Mutating a nanobody against a HypC-family chaperone

The target was a HypC/HybG/HupF family hydrogenase formation chaperone from Candidatus Gottesmanbacteria.

Target sequence: MCFTVPVKVLQVVGNKAMIEGGRTVSLTGDLTVKKGEYLQVAGGLAVARLSREEGMKVRLLIKSLS

Starting nanobody, numbered sequentially rather than by an antibody scheme: QVQLQESGGGLVQAGGSLRLSCAASGSISSNYLFGWYRQAPGKQRELVAVILSKDTEYADSVKGRFTISRDNAKNTVYLQMDSLRPEDTAVYYCNADNIRRLLPEYWGQGTQVTVSS

The two are predicted to dock like this:
Amino acid sequence: MCFTVPVKVLQVVGNKAMIEGGRTVSLTGDLTVKKGEYLQVAGGLAVARLSREEGMKVRLLIKSLS
Amino acid sequence: QVQLQESGGGLVQAGGSLRLSCAASGSISSNYLFGWYRQAPGKQRELVAVILSKDTEYADSVKGRFTISRDNAKNTVYLQMDSLRPEDTAVYYCNADNIRRLLPEYWGQGTQVTVSS
């Protein structure tokens, strides 16, 4: 069972995204994301993109497990 | 099985408030995620607020102005809409989504909210 809390994208500059909390993460060449969408992150690298709707729902589902 | 019915829409001046209600009938479990979506003419439907149990999430465009809540005794979900703007004009839909994904999601028929400037 692998779950990471999706984090909101505040800004995208080139191949990097600034996420909530002020950190930046690297995007792969194939991964695109827009402001307001969500990322799942591992080791400073974006590993998955979630739409705004998906991110909002997944965050609630993960919260409900605690 | 589950039926959702929205109410509370209408015409309101910018800066005003409305409270939308979504009454659920039928068998509803605590595992349902309830959401309010909106769709303006010529735009894609967008999720604006969701609630699961006590936890909520909001779209940035409405955060701080809209509040989603649930009254379990009345089996009703609310959207309190304050500081309304003309860009909030849309048909608002209630949605119930089963988090186990074994059951279909349910939609209300929608209620029109119109915000005049």

Every structure and binding outcome here was computed, and nothing was measured.

The first variant put isoleucine in place of the nanobody's Leu33, in CDR1, and proline in place of Leu52, in CDR2. Leu33 had rested against the target's Lys57, and Leu52 against its Leu60 and Leu61, all on a helix. The pair was predicted to diminish binding sharply, and no reliable complex emerged. Proline may have distorted the loop, or isoleucine may have fitted poorly. The starting sequence remained the working design.

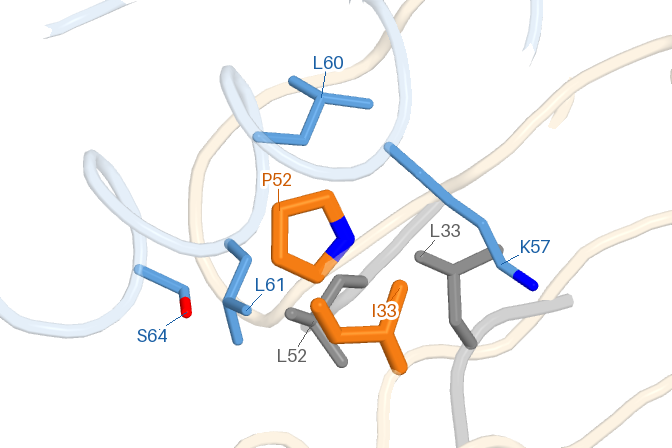
Isoleucine at 33 and proline at 52 near the target's Lys57, Leu60 and Leu61, with old side chains in gray, new ones in orange and target residues in blue. Dashes in these pictures mark polar contacts in a single prediction; the discussion ignores those that don't recur across predictions.

Next came lysine alone in place of Leu33, the neighbor of the target's Lys57. By the model, this variant was far less likely to bind, and it was dropped. It had no trustworthy pose to inspect, but setting one positive charge beside another plausibly caused repulsion.

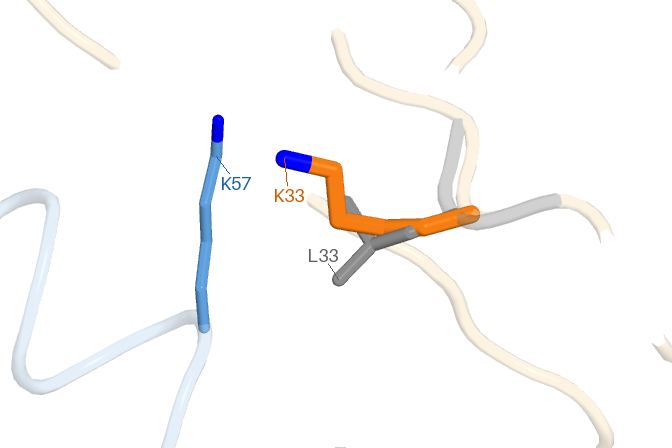
Lysine at 33 with the target's Lys57, overlaid on the earlier design's pose.

Another variant placed isoleucine at both Leu52 and Glu57 in CDR2. Leu52 had touched the target's Leu60 and Leu61, while Glu57 had lain against its Met56, Arg59 and Leu60 and formed salt bridges with its Arg59 and Lys63. The result was far inferior by the score, with no dependable pose, and was discarded. Isoleucine cannot form salt bridges, which could explain the loss, though the change at 52 may also have contributed.

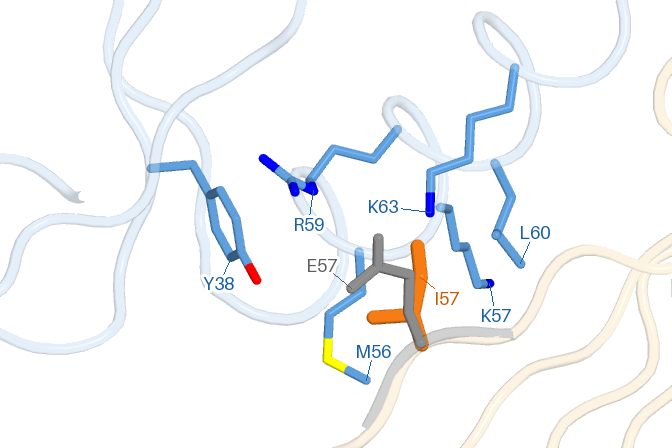
Isoleucine at 57 with the target's Met56, Arg59, Leu60 and Lys63, overlaid on the earlier design's pose.

Aspartate was then tried in place of Thr56, a CDR2 residue that only grazed the target's Leu60 and Lys63. Expected affinity hardly moved, so threonine stayed. The aspartate was just as peripheral and formed no salt bridge with that lysine, which probably left its charge with little to do.

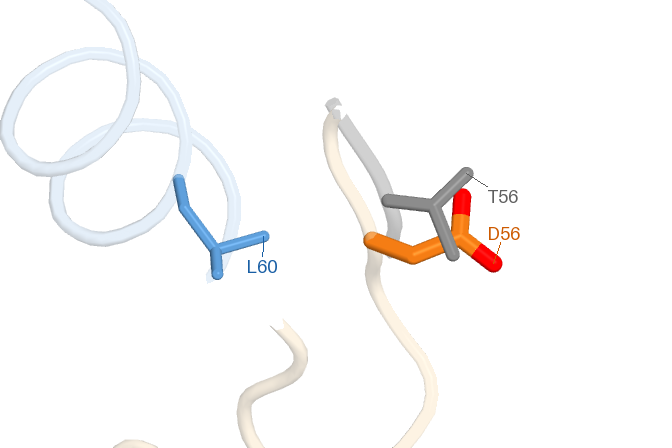
Aspartate at 56 with the target's Leu60.

Valine in place of Ile51 came together with tyrosine in place of Leu52. In this part of CDR2, Ile51 had merely brushed the target's Leu60, whereas Leu52 sat against both Leu60 and Leu61. The variant was level with the working design by the score and was not kept. Valine remained marginal, and tyrosine held both leucines while also reaching the target's Ser64. An aromatic ring apparently fitted in this setting without offering a net gain.

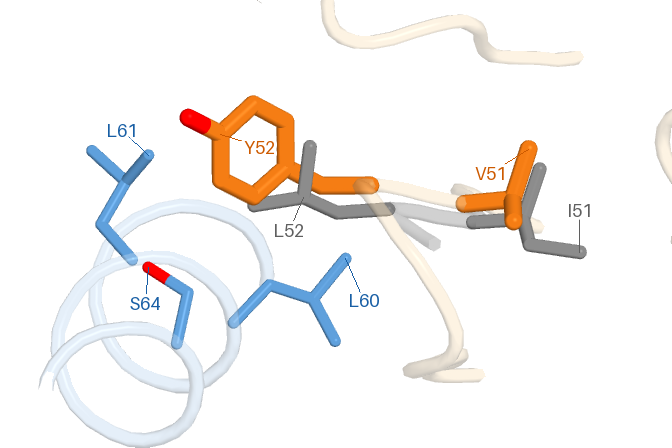
Valine at 51 and tyrosine at 52 with the target's Leu60, Leu61 and Ser64.

In CDR3, leucine went in place of Ile99, which had leaned on the target's Leu61. Binding was predicted to stay much the same, and isoleucine was retained. The new leucine made only glancing contact with Leu61, and the nanobody's Leu52 lost its contact with that residue too. This suggested that the design could tolerate some loosening around Leu61.

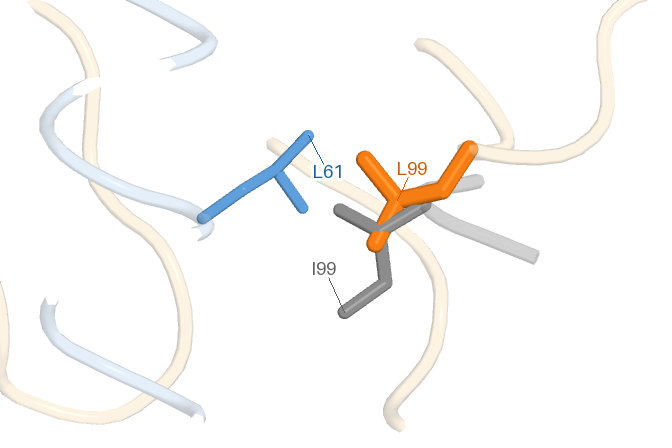
Leucine at 99 with the target's Leu61.

The next variant carried isoleucine in place of Asp55 and arginine in place of Thr56. Asp55, in CDR2, had lain against the target's Lys63 without forming a salt bridge, and Thr56 had skimmed its Leu60 and Lys63. By the model, the pair was about as likely to bind as the working design, which stood. Ile55 spread across the target's Leu60, Lys63 and Ser64, while Arg56 stayed at the margin. Elsewhere, the nanobody's Leu33 gained the target's Leu60, and its Glu57 stopped packing against the target's Arg59. The gains and losses may have canceled.

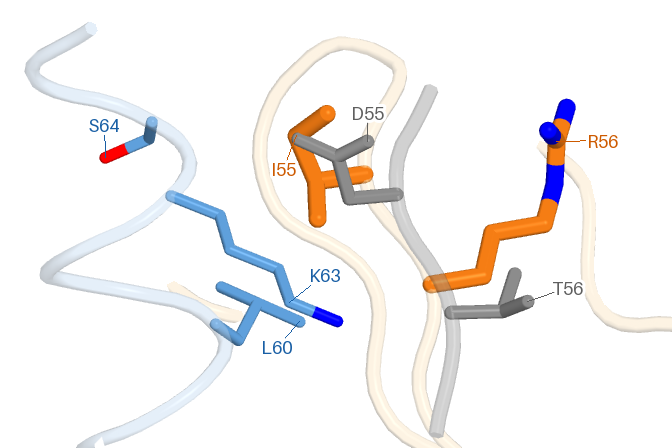
Isoleucine at 55 and arginine at 56 with the target's Leu60, Lys63 and Ser64.

Histidine in place of Thr56 again altered the residue on the fringe of the target's Leu60 and Lys63. No real change in affinity was expected, and the mutation was left behind. The ring made the same faint contacts as threonine, consistent with a position that contributed little to the interface.

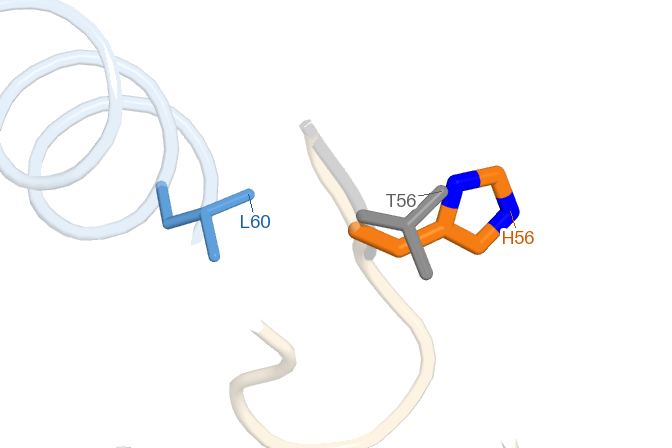
Histidine at 56 with the target's Leu60.

Tryptophan was then put in place of Tyr58, a CDR2 residue in light contact with the target's Lys8 and Met56. This was expected to reduce affinity, so tyrosine stayed. The variant could not be placed on the target with confidence, and the slight original contacts did not explain the loss. The larger ring might have disturbed the nanobody's own packing.

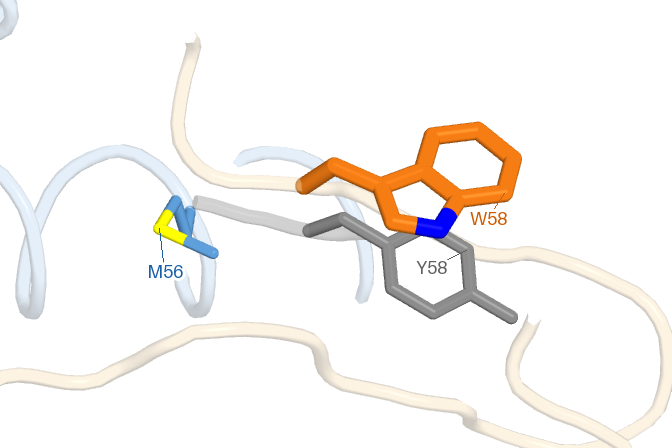
Tryptophan at 58 with the target's Met56.

Back in CDR1, tryptophan went in place of Leu33, which had packed only against the target's Lys57. The mutation was predicted to boost binding, and this variant became the working design. Trp33 hydrogen-bonded to the backbone of Lys57 and lay against the target's Lys57, Leu60 and Leu61. The nanobody's Asp97 also began packing against Lys57, although its Tyr37 lost a hydrogen bond to that lysine and its Asp60 stopped packing against the target's Lys8. Tryptophan probably suited the site because it pairs a broad nonpolar face with a hydrogen-bond donor, which leucine lacks.

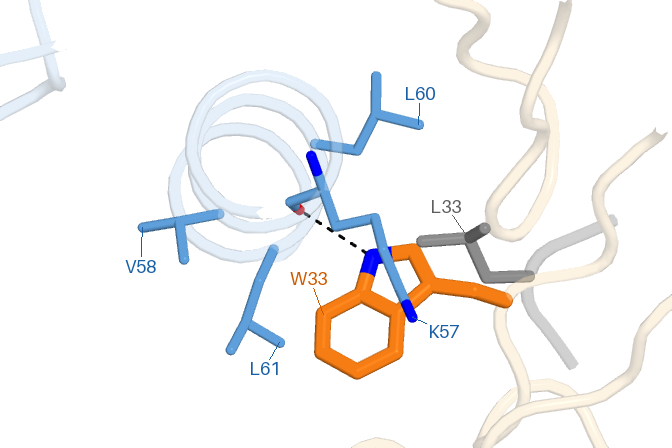
Tryptophan at 33 with the target's Lys57, Val58, Leu60 and Leu61.

With Trp33 carried forward, phenylalanine was tried in place of Tyr58, which now only brushed the target's Met56. The score put the variant on a par with the working design, and it was not adopted. Phenylalanine touched Met56 just as lightly, so the tyrosine hydroxyl seemed dispensable.

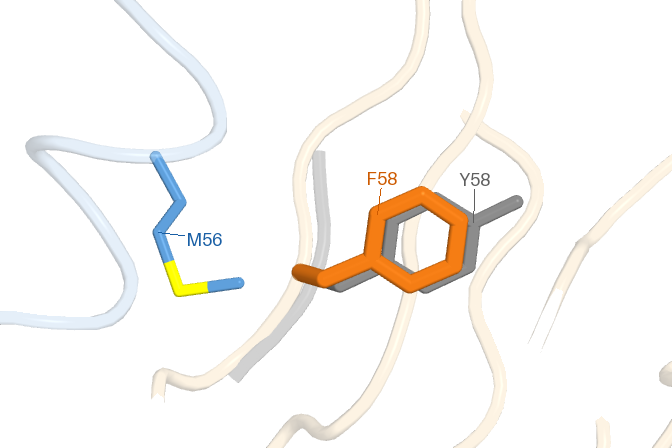
Phenylalanine at 58 with the target's Met56.

Proline in place of Thr56 followed, at a position whose only contact was now a faint one with the target's Leu60. Predicted binding was essentially unchanged, and the working design stood. Proline kept that faint contact, and the loop apparently accommodated even its restricted backbone.

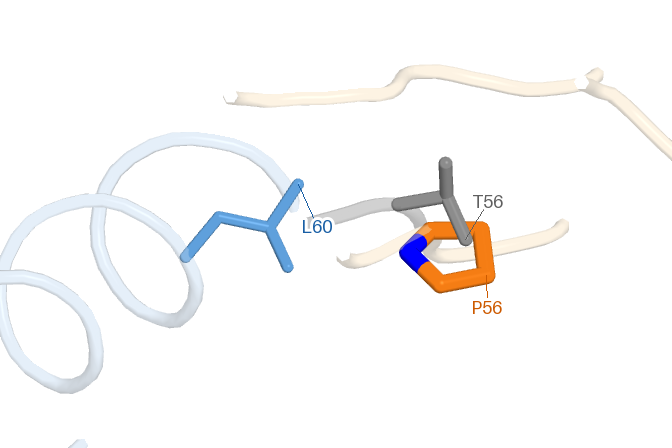
Proline at 56 with the target's Leu60.

Tryptophan then went in place of Leu52, which still rested on the target's Leu60 and Leu61. A large reduction in affinity was expected, and leucine was kept. Trp52 touched both leucines and the target's Ser64, and the nanobody's Tyr37 regained its hydrogen bond to the target's Lys57. In CDR3, however, Asp97 no longer packed against Lys57, and Ile99 came away from Leu61. Tyrosine had been tolerated at 52 when position 33 held leucine, so two tryptophans may have crowded the same patch. That explanation was tentative, since looser contact with Leu61 had done no evident harm before.

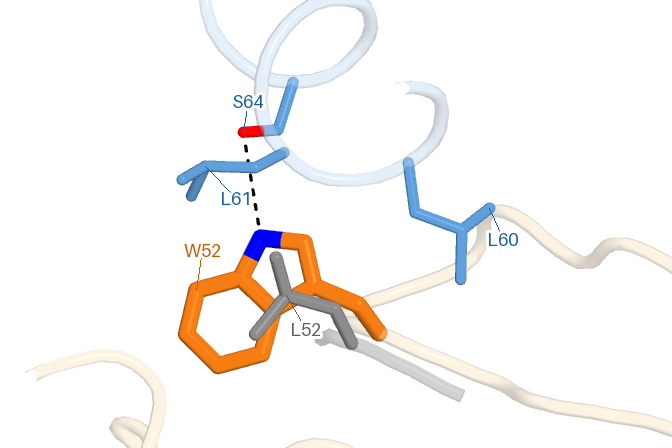
Tryptophan at 52 with the target's Leu60, Leu61 and Ser64.

The following variant combined glutamate in place of Leu52 with glutamine in place of Arg101. Leu52 had covered the target's Leu60 and Leu61. Arg101, in CDR3, had formed a salt bridge with the target's Glu54 while lying near the like charge of its Lys57. The model made this pair much less likely to bind, gave no convincing pose, and left the working design in place. A charge against two leucines and a lost salt bridge were both plausible causes, and their effects could not be separated.

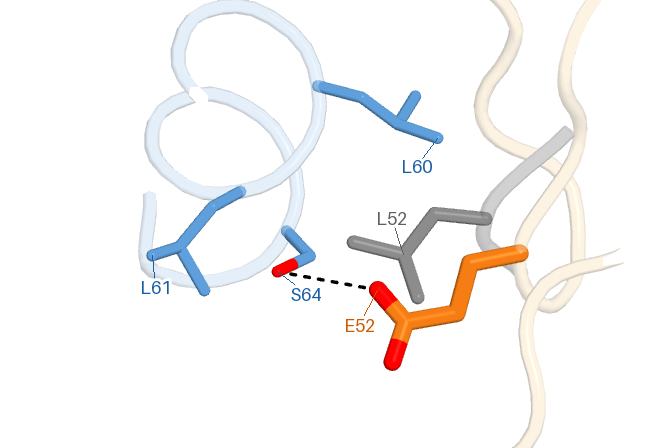
Glutamate at 52 with the target's Leu60, Leu61 and Ser64.

Tryptophan in place of Val50 changed a small CDR2 residue tucked against the target's Met56 and Leu60. Binding was predicted to diminish greatly, and the variant was set aside. No reliable complex was obtained, most likely because the space that held valine could not take so large a ring.

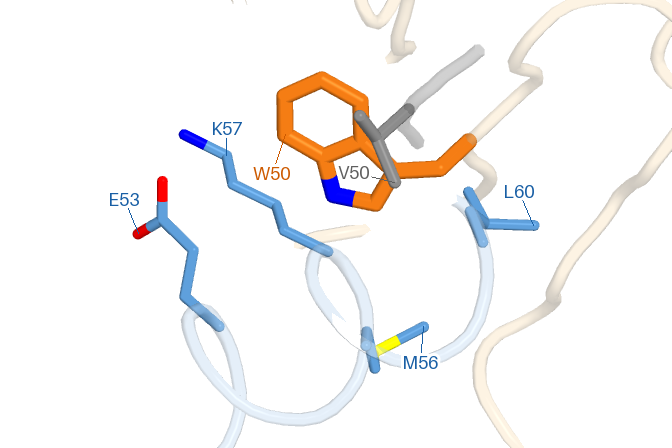
Tryptophan at 50 with the target's Glu53, Met56, Lys57 and Leu60.

Proline in place of Ala59 was paired with lysine in place of Asp97. Ala59, in CDR2, had grazed the target's Arg52 and Met56, while Asp97, in CDR3, had packed against its Lys57 and formed a salt bridge with it. By the score, the variant was greatly inferior, and it went no further. Its pose was too uncertain to read. Reversing the charge at 97 would be expected to turn attraction into repulsion, although proline could also have strained the backbone.

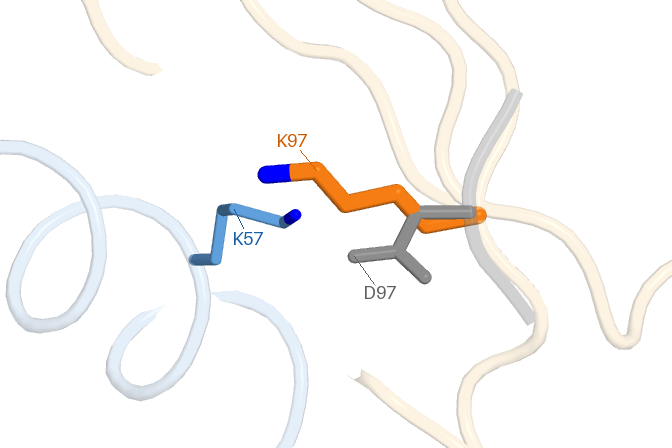
Lysine at 97 with the target's Lys57, overlaid on the earlier design's pose.

Next were leucine in place of Asp55 and valine in place of Tyr58. These CDR2 residues had, respectively, rested on the target's Lys63 and brushed its Met56. Together the mutations were expected to enhance affinity, and both joined Trp33 in the working design. Leu55 packed against the target's Lys63 and Ser64, while Val58 stayed in slight contact with Met56. Leucine may have suited the hydrocarbon stretch of the lysine side chain. Still, isoleucine at 55 had brought no gain in an earlier combination, and neither new mutation was tested alone, so the credit belonged to the pair.

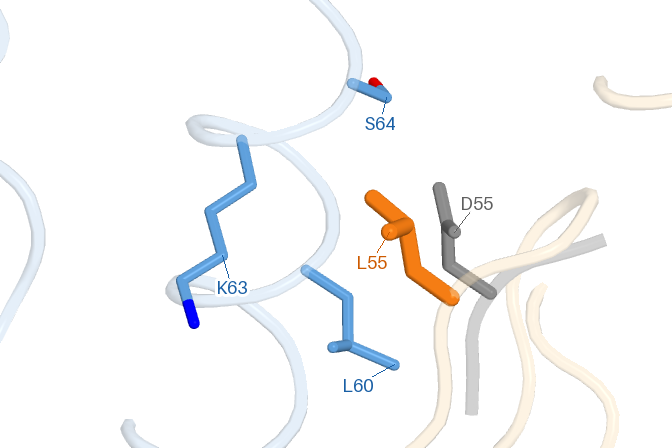
Leucine at 55 with the target's Leu60, Lys63 and Ser64.

On that background came tyrosine in place of Ile51 and histidine in place of Thr56, both at the edge of the target's Leu60. The variant was neither more nor less likely to bind, by the model, and was not taken forward. Both new side chains remained peripheral, which probably explained the lack of effect. The nanobody's framework residue Leu47 lost its packing against the target's Lys57 at no apparent cost.

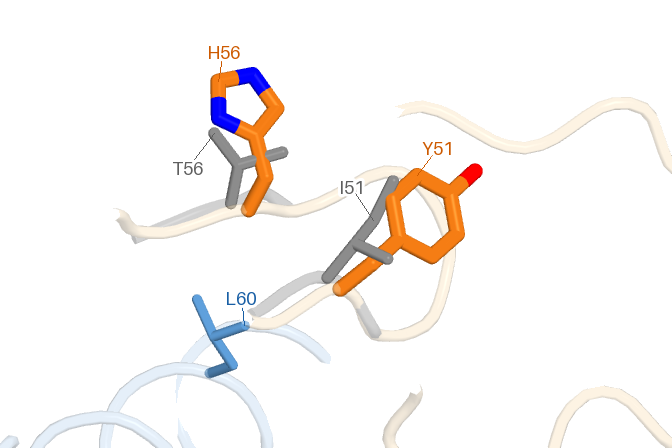
Tyrosine at 51 and histidine at 56 with the target's Leu60.

Tryptophan in place of Val50 was also combined with arginine in place of Thr56. Val50 had nestled against the target's Met56 and Leu60, and Thr56 had only skimmed Leu60. The pair was predicted to diminish binding severely, yielded no credible pose and was dropped. Crowding at 50 was the likelier cause, because that tryptophan had produced a similar loss alone and Arg56 had been tolerated in another variant.

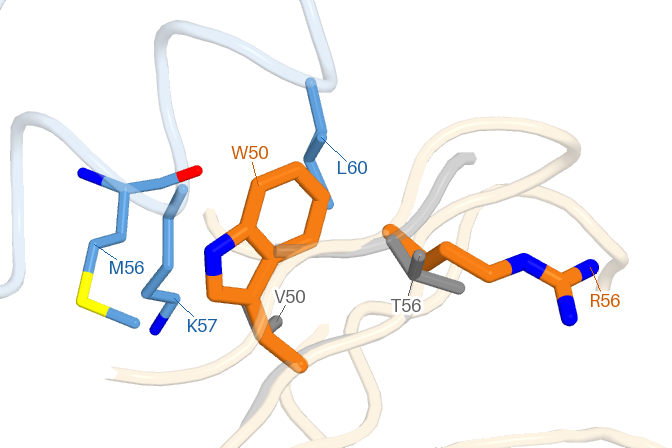
Tryptophan at 50 and arginine at 56 with the target's Met56, Lys57 and Leu60, overlaid on the earlier design's pose.

The best design overall therefore carried tryptophan in place of Leu33, leucine in place of Asp55 and valine in place of Tyr58. It was far superior to the starting nanobody by the score, though its predicted interface was only moderately confident.

Final sequence: QVQLQESGGGLVQAGGSLRLSCAASGSISSNYWFGWYRQAPGKQRELVAVILSKLTEVADSVKGRFTISRDNAKNTVYLQMDSLRPEDTAVYYCNADNIRRLLPEYWGQGTQVTVSS

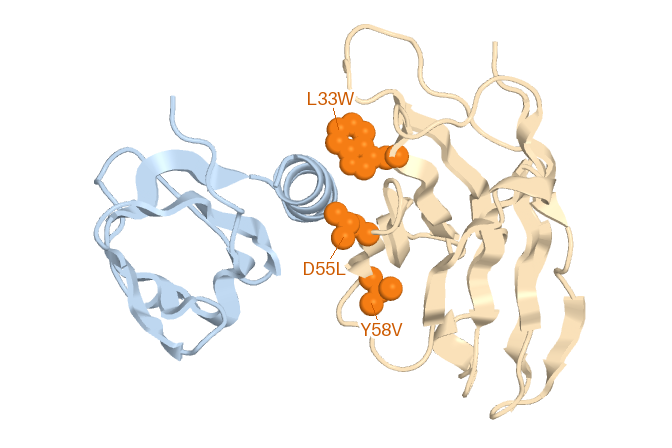
The whole final complex, with the target in pale blue, the nanobody in pale orange and side chains that differ from the start as orange spheres.

For this target, the predictions favored nonpolar side chains of well-matched size along the helix from Arg52 to Ser64. The clearest preference was for tryptophan at nanobody position 33, packing against the target's Lys57 and Leu61 and hydrogen-bonding to the Lys57 backbone. Around it, the nanobody's small Val50 met the target's Met56 and Leu60, its Leu52 covered Leu60 and Leu61, and its Ile99 added contact with Leu61. Framework Leu47 lay against the target's Glu53, Met56 and Lys57. Leucine at nanobody position 55, against the target's Lys63 and Ser64, was favored in combination with valine at 58.

The favored design also matched the target's charges. The nanobody's Asp97, Glu57 and Asp60 paired with the target's Lys57, Arg59 and Lys8, respectively, and its Arg101 paired with the target's Glu54. Variants that replaced Asp97, Glu57 or Arg101 were all predicted to bind much more weakly, though each carried a second mutation.

In the nanobody, the predictions argued against lysine at 33, tryptophan at 50, tryptophan at 52 alongside Trp33, and tryptophan at 58. Proline, isoleucine and glutamate at 52 were also suspect, but were seen only in paired mutations. Positions 51 and 56 accepted varied side chains with no predicted benefit, so the model favored attention to the residues that pressed directly on the helix.